# Designing a minibinder for a bacteriocin-protection protein

Target, a bacteriocin-protection protein from Archaea: MKGKIKSVVFKNAKRWRRWLRVNHSRKNEIWVVLPKKSAGGDSYRVYYNQALEEALCFGWIDSRIKPLDATRSLVRFTPRKSKNWSRYNIDRALELVRKRKMTEAGLQVLPPDVISRLRKRKTASSPGMTGWVHQPS

Starting binder: EEDDVDADLLALLAAGEAEVIDVDESAASSEGEYSYEKNPENYEPFGSPEAQDAFLDLLDKAP

Predicted starting complex, target first:
């Protein structure tokens, strides 16, 4: 495969989330350029985690990660195809619900037992679903 | 709406809030690479914080 990868550098996670909010249902992939640890100093890990967590909010996943050069990496984000989740990433998704960052698109790809648990908790406490449906329109 | 050029991305580019880079894939592949498709039974690149840290350290050492 001798093509070029069209990749995007976003200024920050907020701009990445904006792209996801608009495009998560109408695009099938994006390659995002992120700094490596050595180039980002102490905050490179925070930035990578922010990018992954924003993707989780919209039902997307980092489906491929590769080095770009000495200071940067490429991460391919795609819609999540599988309902098989690590516990670590389930816990990240649940935290995003608590922070009211999760969207309905992200909820729809969670394992059914996790969705069921969230529904039971909402019914018992019942302020409604406003924290999850923060935004579409 | 739909487009070959994402209108929202175009607005970000115009504002200096994003940049597009063309990357030659052959130069960027191999060492330190991780793919969801390579490990379907594991499902995630990172099943734990320790696995994530180990991978990010390998990625950082790649040329």
């Amino acid at each position: 495969m001798k093509g070029k990868i069209k990749s995007v550098v976003f200024k920050n996670a907020k701009r990445w989330r904006r792209w996801l909010r608009v495009n998560h249902s109408r695009k099938n992939e994006i390659w995002v350029v992120l700094p490596k640890k050595s180039a980002g100093g102490d905050s490179y890990r925070v930035y990578y985690n922010q990018a992954l967590e924003e993707a989780l909010c919209f039902g997307w996943i980092d489906s491929r990660i590769k080095p770009l050069d000495a200071t940067r990496s490429l991460v391919r984000f795609t819609p999540r195809k599988s309902k098989n989740w690590s516990r670590y990433n389930i816990d990240r998704a649940l935290e995003l619900v608590r922070k009211r960052k999760m969207t309905e698109a992200g909820l729809q790809v969670l394992p059914p037992d996790v969705i069921s648990r969230l529904r039971k908790r909402k019914t018992a406490s019942s302020p409604g679903m406003t924290g999850w449906v923060h935004q579409p329109s | 709406e739909e487009d070959d050029v994402d209108a929202d991305l175009l607005a970000l580019l115009a504002a200096g809030e994003a940049e597009v880079i063309d990357v030659d894939e052959s130069a960027a592949s191999s060492e330190g690479e991780y793919s969801y498709e390579k490990n379907p039974e594991n499902y995630e690149p990172f099943g734990s914080p320790e696995a994530q840290d180990a991978f990010l350290d390998l990625l950082d050492k790649a040329p």

All structures and binding effects described here are computed rather than measured.

## The binder's strand and its neighbors

Step 1. Does E25K+D57P gain affinity over the parent sequence, meaning the best design so far?

Result: No, it reduces predicted affinity. Binder E25 shares a backbone hydrogen bond with target G3, and binder D57 forms a salt bridge with target K37. The variant cannot be placed reliably. Charge reversal near a basic surface, or proline distorting the second helix, may be responsible. Neither replacement is kept.

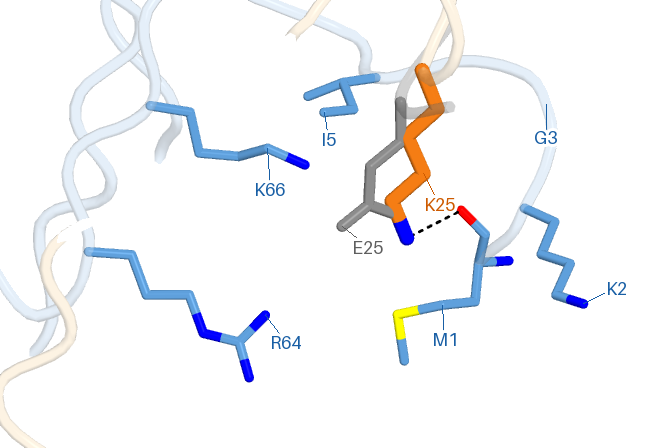
E25K near target K2, G3, I5 and K66, with the old side chain gray, the new one orange and target residues blue. Here and below, any dashes link polar atoms that lie close in one sampled model; a bond that most other predictions lack is treated as absent in the text.

Step 2. How does V23T+E37W compare with the parent sequence in affinity?

Result: It is predicted to fall short and is dropped. Binder V23 rests against target L68 and L74, while binder E37 pairs with target R76. No dependable complex emerges for the variant, perhaps because threonine brings a hydroxyl to a hydrophobic patch, or because tryptophan is too bulky.

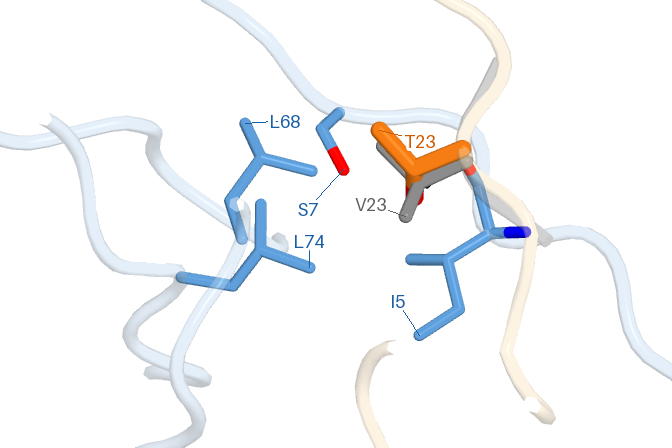
V23T beside target I5, S7, L68 and L74.

Step 3. Does E1D+E37T outperform the parent sequence at binding?

Result: No, they are predicted to perform alike, and the parent stays. Binder position 1 makes no lasting contact either way. Binder T37 gives up the salt bridge and only grazes target S63 and R76, suggesting that this bridge is dispensable.

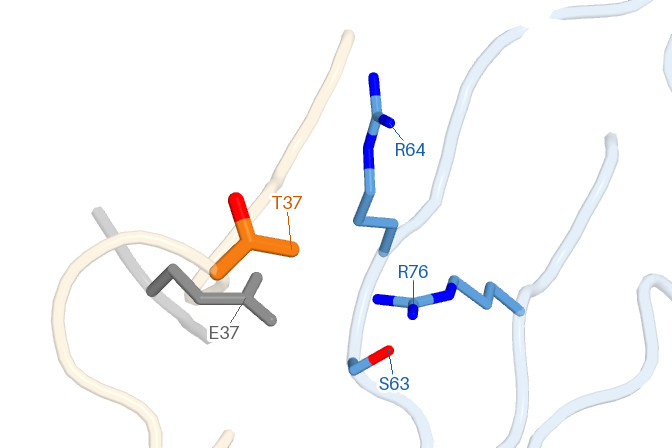
E37T near target S63, R64 and R76.

Step 4. What is the effect of A18D+V23Y+G32Y on binding?

Result: Neutral, by prediction, so nothing is kept. Binder D18 gains a salt bridge with target R15 and a hydrogen bond to target K11's backbone. Binder Y23 adds packing against target I5, and binder Y32 against target P67. Meanwhile, binder D8 trades target R18 for R26 and K27, and binder D6 loses its hydrogen bond to target W19. Gains and losses may cancel.

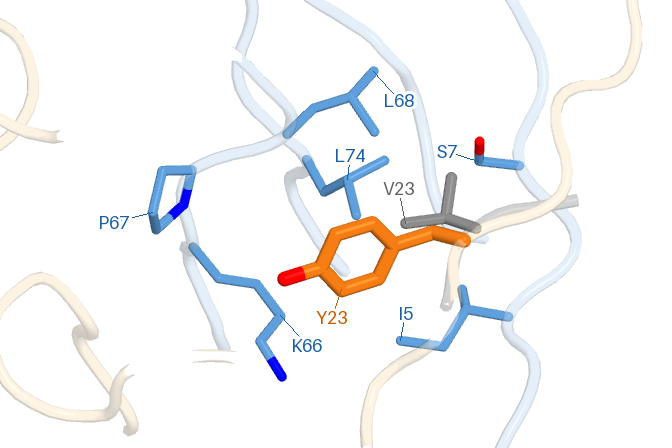
V23Y among target I5, L68 and L74.

Step 5. After E17D+D53T, does the binder hold the target more or less avidly?

Result: Apparently neither; predicted binding is unchanged, and the parent stays. The shorter binder D17 retains the backbone bond to target K11 and the salt bridge to R15, and adds a bridge to K11. Either acid seems to suit this basic patch. Binder position 53 has no stable partner.

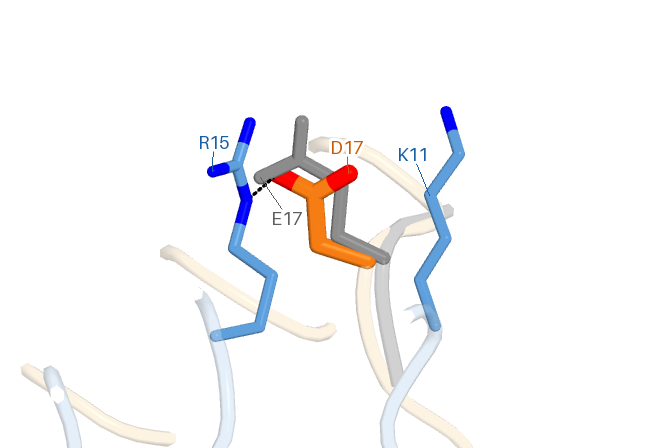
E17D beside target K11 and R15.

## The long loop and the helices

Step 6. Is Y36S a gain-of-affinity replacement?

Result: No, computed affinity falls, and Y36 stays. This binder tyrosine lies against target I61 and S63 and pairs with the S63 backbone. With serine, the binder's placement becomes uncertain. So small a side chain may give the backbone pairing too little support.

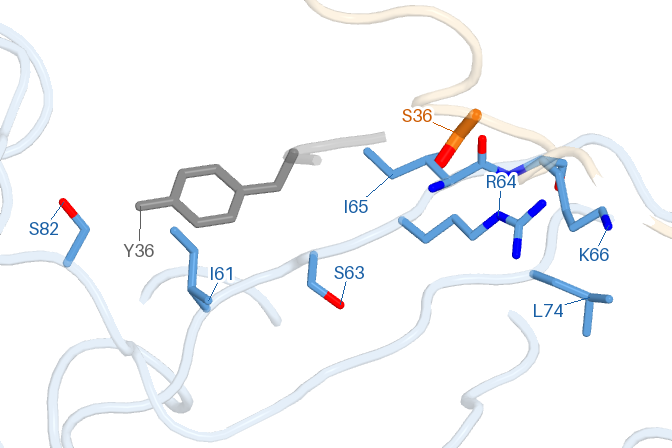
Y36S, laid onto the earlier design's pose, near target I61, S63 and I65.

Step 7. How does L12M compare with the parent sequence in affinity?

Result: It is predicted to outperform the parent and replaces it. In the binder's first helix, M12 keeps leucine's contacts with target F10, R15 and R18 and also reaches W19. Its longer, flexible, sulfur-containing side chain probably fits these aromatic rings more closely.

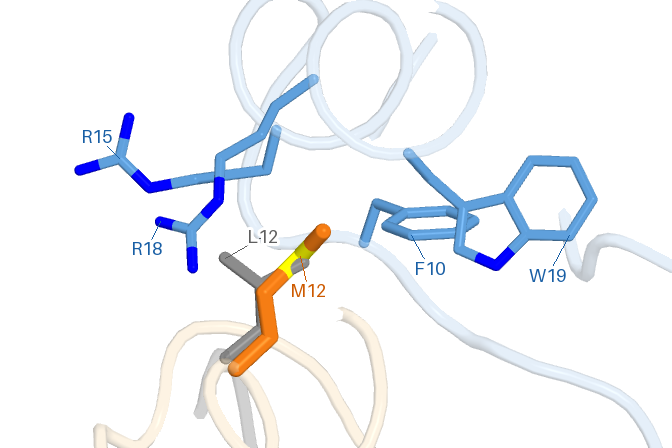
L12M against target F10, R15, R18 and W19.

Step 8. Does D8N+E41W+Q52M outperform the parent sequence?

Result: No, modelled binding is similar, so none is carried forward. Binder N8 loses the salt bridge to target R18. Binder M52 stays against target Y48 but forfeits hydrogen bonds to N49 and R92. New contacts with target N84, from binder Y43 and the backbone of binder W41, may compensate.

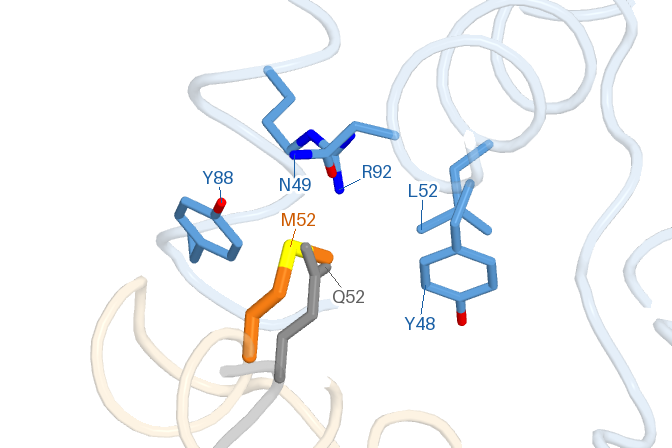
Q52M near target Y48, N49 and R92.

Step 9. How does A28I+S35D+N42G+L56F affect binding?

Result: Positively, in the prediction, and all four are kept. Binder I28 reaches target K66 and L68, and binder D35 turns a glancing contact with target R64 into a salt bridge. Binder G42 loses a backbone hydrogen bond to target N84, while binder F56 meets target Y48 as leucine did. Added packing and charge pairing plausibly help, though no replacement is tested alone.

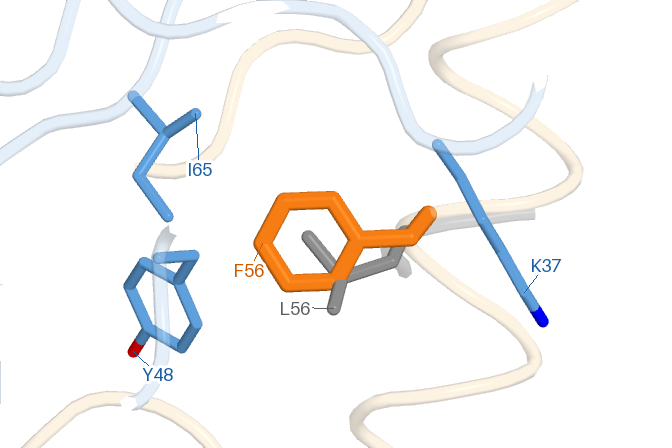
L56F near target K37, Y48 and I65.

Step 10. After M12L+D35T+Y43F+P45M, does the design bind more or less avidly?

Result: Less avidly, the prediction suggests, so the parent stays. Binder L12 no longer reaches target W19, and binder positions 33 and 35 both lose salt bridges to target R64. These losses may outweigh the new packing of binder F43 against target N84 and binder M45 along target D62 to I65.

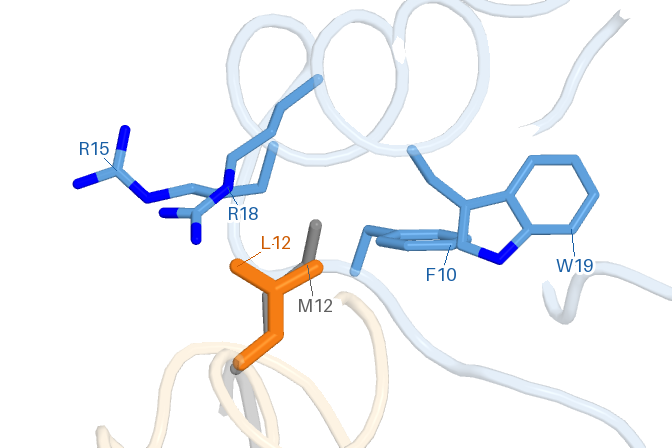
M12L beside target F10, R15, R18 and W19.

Step 11. Is Y36E+P45G a gain-of-affinity pair?

Result: Yes, predicted affinity improves, and both join the parent sequence. Binder E36 preserves the backbone pairing with target S63, while binder G45 largely releases target I61 and D62. Binder Y34 now settles against target S63 and R64, and binder Y43 against target W85. A more flexible loop may allow this, although the two effects cannot be separated. Alongside G45, position 36 apparently needs no aromatic ring.

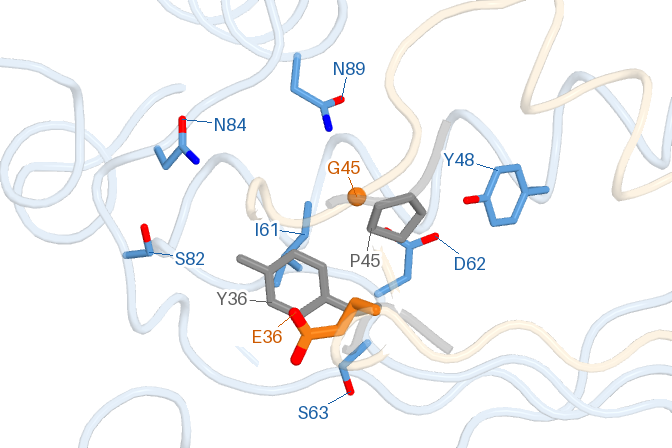
Y36E+P45G near target I61, D62, S63 and N89.

Step 12. How does E36N+Y43F+F46L+A62K compare with the parent sequence?

Result: Its predicted affinity falls far short, and it is discarded. Binder F43 loses the tyrosine's contacts with target N84, W85 and S86. Binder L46 still meets target I65 but loses a backbone hydrogen bond to S86. Binder N36 and K62 retain their predecessors' contacts. A shifted loop is one plausible cause, but any of the four could contribute.

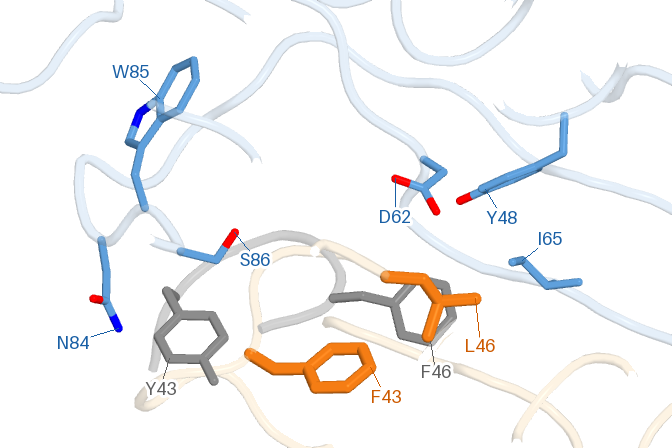
Y43F+F46L near target I65, N84, W85 and S86.

## The binder's ends and connecting loops

Step 13. Does V5L+D8E+S30E outperform the parent sequence at binding?

Result: Yes, it is predicted to, and it becomes the parent. Binder L5 only brushes target K6, and binder E8 keeps aspartate's contacts with target R18 and V22. Binder position 30, previously unengaged, forms a salt bridge with target K2, and binder D22 gains one with target K6. Better charge matching may contribute, but the gain belongs to the set.

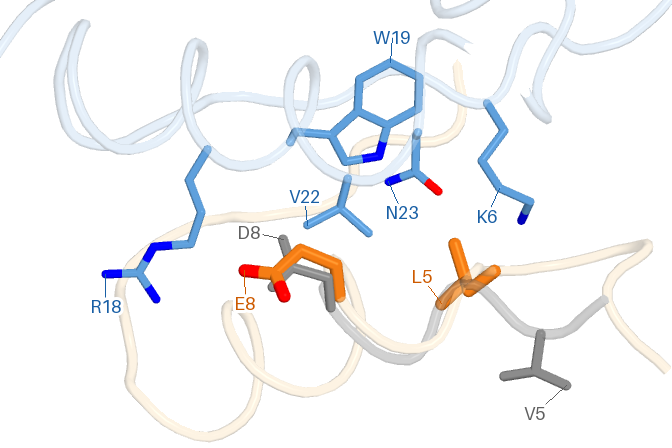
V5L+D8E near target K6, R18 and V22.

Step 14. What is the effect of M12L+E30S on binding?

Result: Neutral, as computed, so M12 and E30 stay. The reversions remove the contact with target W19 and the salt bridge with target K2, while binder E17 gains packing against target K11. The contacts do not readily explain the tie. Despite methionine's earlier benefit, neither lost interaction seems essential here.

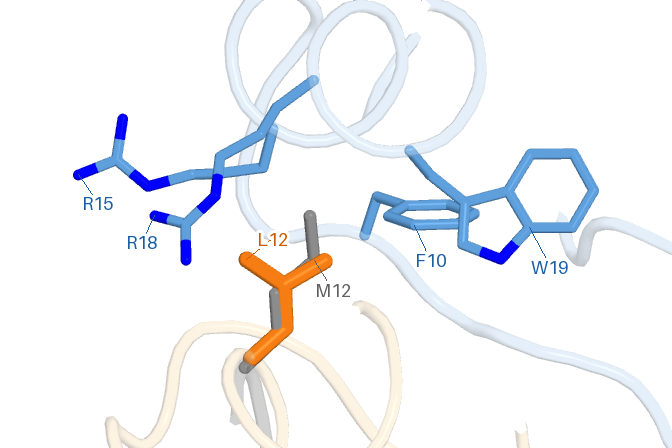
M12L among target F10, R15, R18 and W19.

Step 15. After G16D+V20R+A62L, does the design bind more or less avidly?

Result: Far less avidly, by prediction, and nothing is kept. Binder D16 loses glycine's faint contact with target K11, and binder R20 leaves target K6, where valine rested. Binder L62 keeps alanine's contacts, but binder L59 parts from target I65. Arginine may be repelled by the lysine, or the turn may need glycine. Bulk at position 62 is also suspect, since both large declines include it.

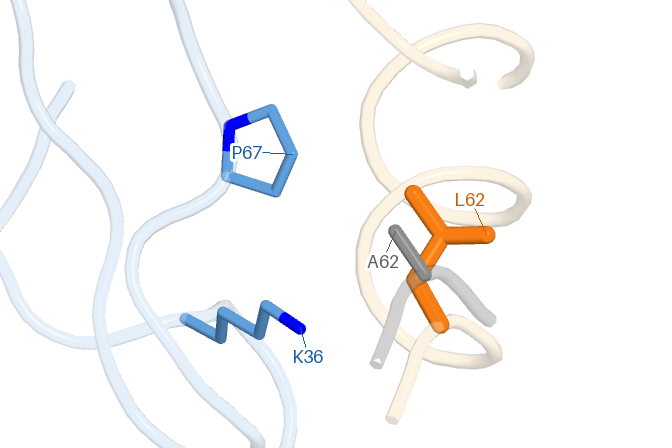
A62L beside target K36 and P67.

Step 16. Is G32Y alone a gain-of-affinity replacement?

Result: No, it lowers predicted affinity, and glycine stays. Binder Y32 makes fuller contact with target P67, but binder L59 loses target I65. The ring may crowd the area where the binder's loop and second helix meet the target. In step 4, the accompanying replacements or the different parent may have masked this cost.

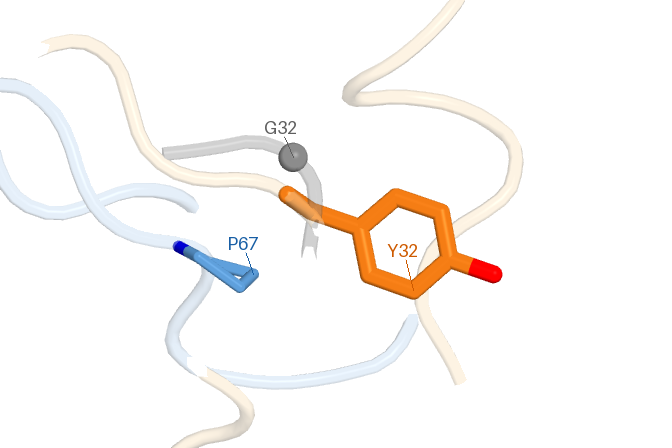
G32Y beside target P67.

## The whole interface

The best design comes from step 13 and is predicted to bind far better than the start. It carries V5L+D8E+L12M+A28I+S30E+S35D+Y36E+N42G+P45G+L56F.

Final binder: EEDDLDAELLAMLAAGEAEVIDVDESAISEEGEYDEEKNPEGYEGFGSPEAQDAFFDLLDKAP

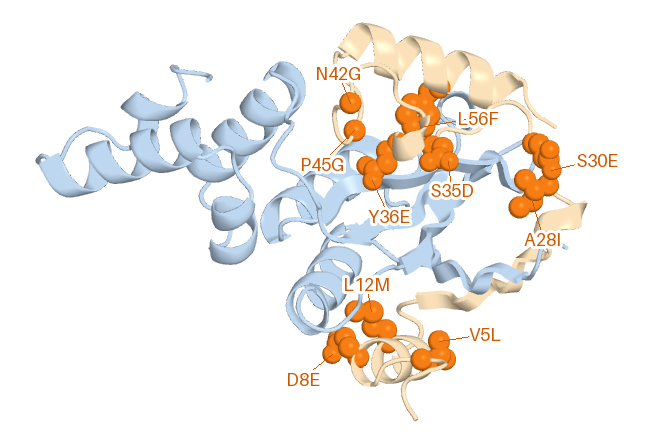
The final complex, with the target pale blue, the binder pale orange and side chains that differ from the start as orange spheres.

The predictions favor a binder built on backbone pairing: binder E19, I21 and V23 run along target V9, S7 and I5, and binder Y34 and E36 along target I65 and S63. Around this framework they favor acids facing basic residues, with binder positions 8, 17, 35, 44 and 57 opposite target R18, R15, R64, R80 and K37, respectively. Not every salt bridge matters, and those from binder positions 30 and 37 appear dispensable.

Hydrophobic and aromatic side chains supply the packing. Binder position 12 suits methionine beside target F10 and W19, though leucine can suffice. Binder V23 covers target L68 and L74, binder Y43 lies along target N84 to S86, binder F46, F55 and L59 surround target I65, and binder F56 meets target Y48.

The clearest choices to avoid in the binder are serine at 36 and tyrosine at 32, each unfavorable alone. With less certainty, because the evidence comes from combined replacements, the predictions favor keeping G16, Y43, F46 and a small residue at 62, and avoiding positive charge at 20 or 25 and proline at 57.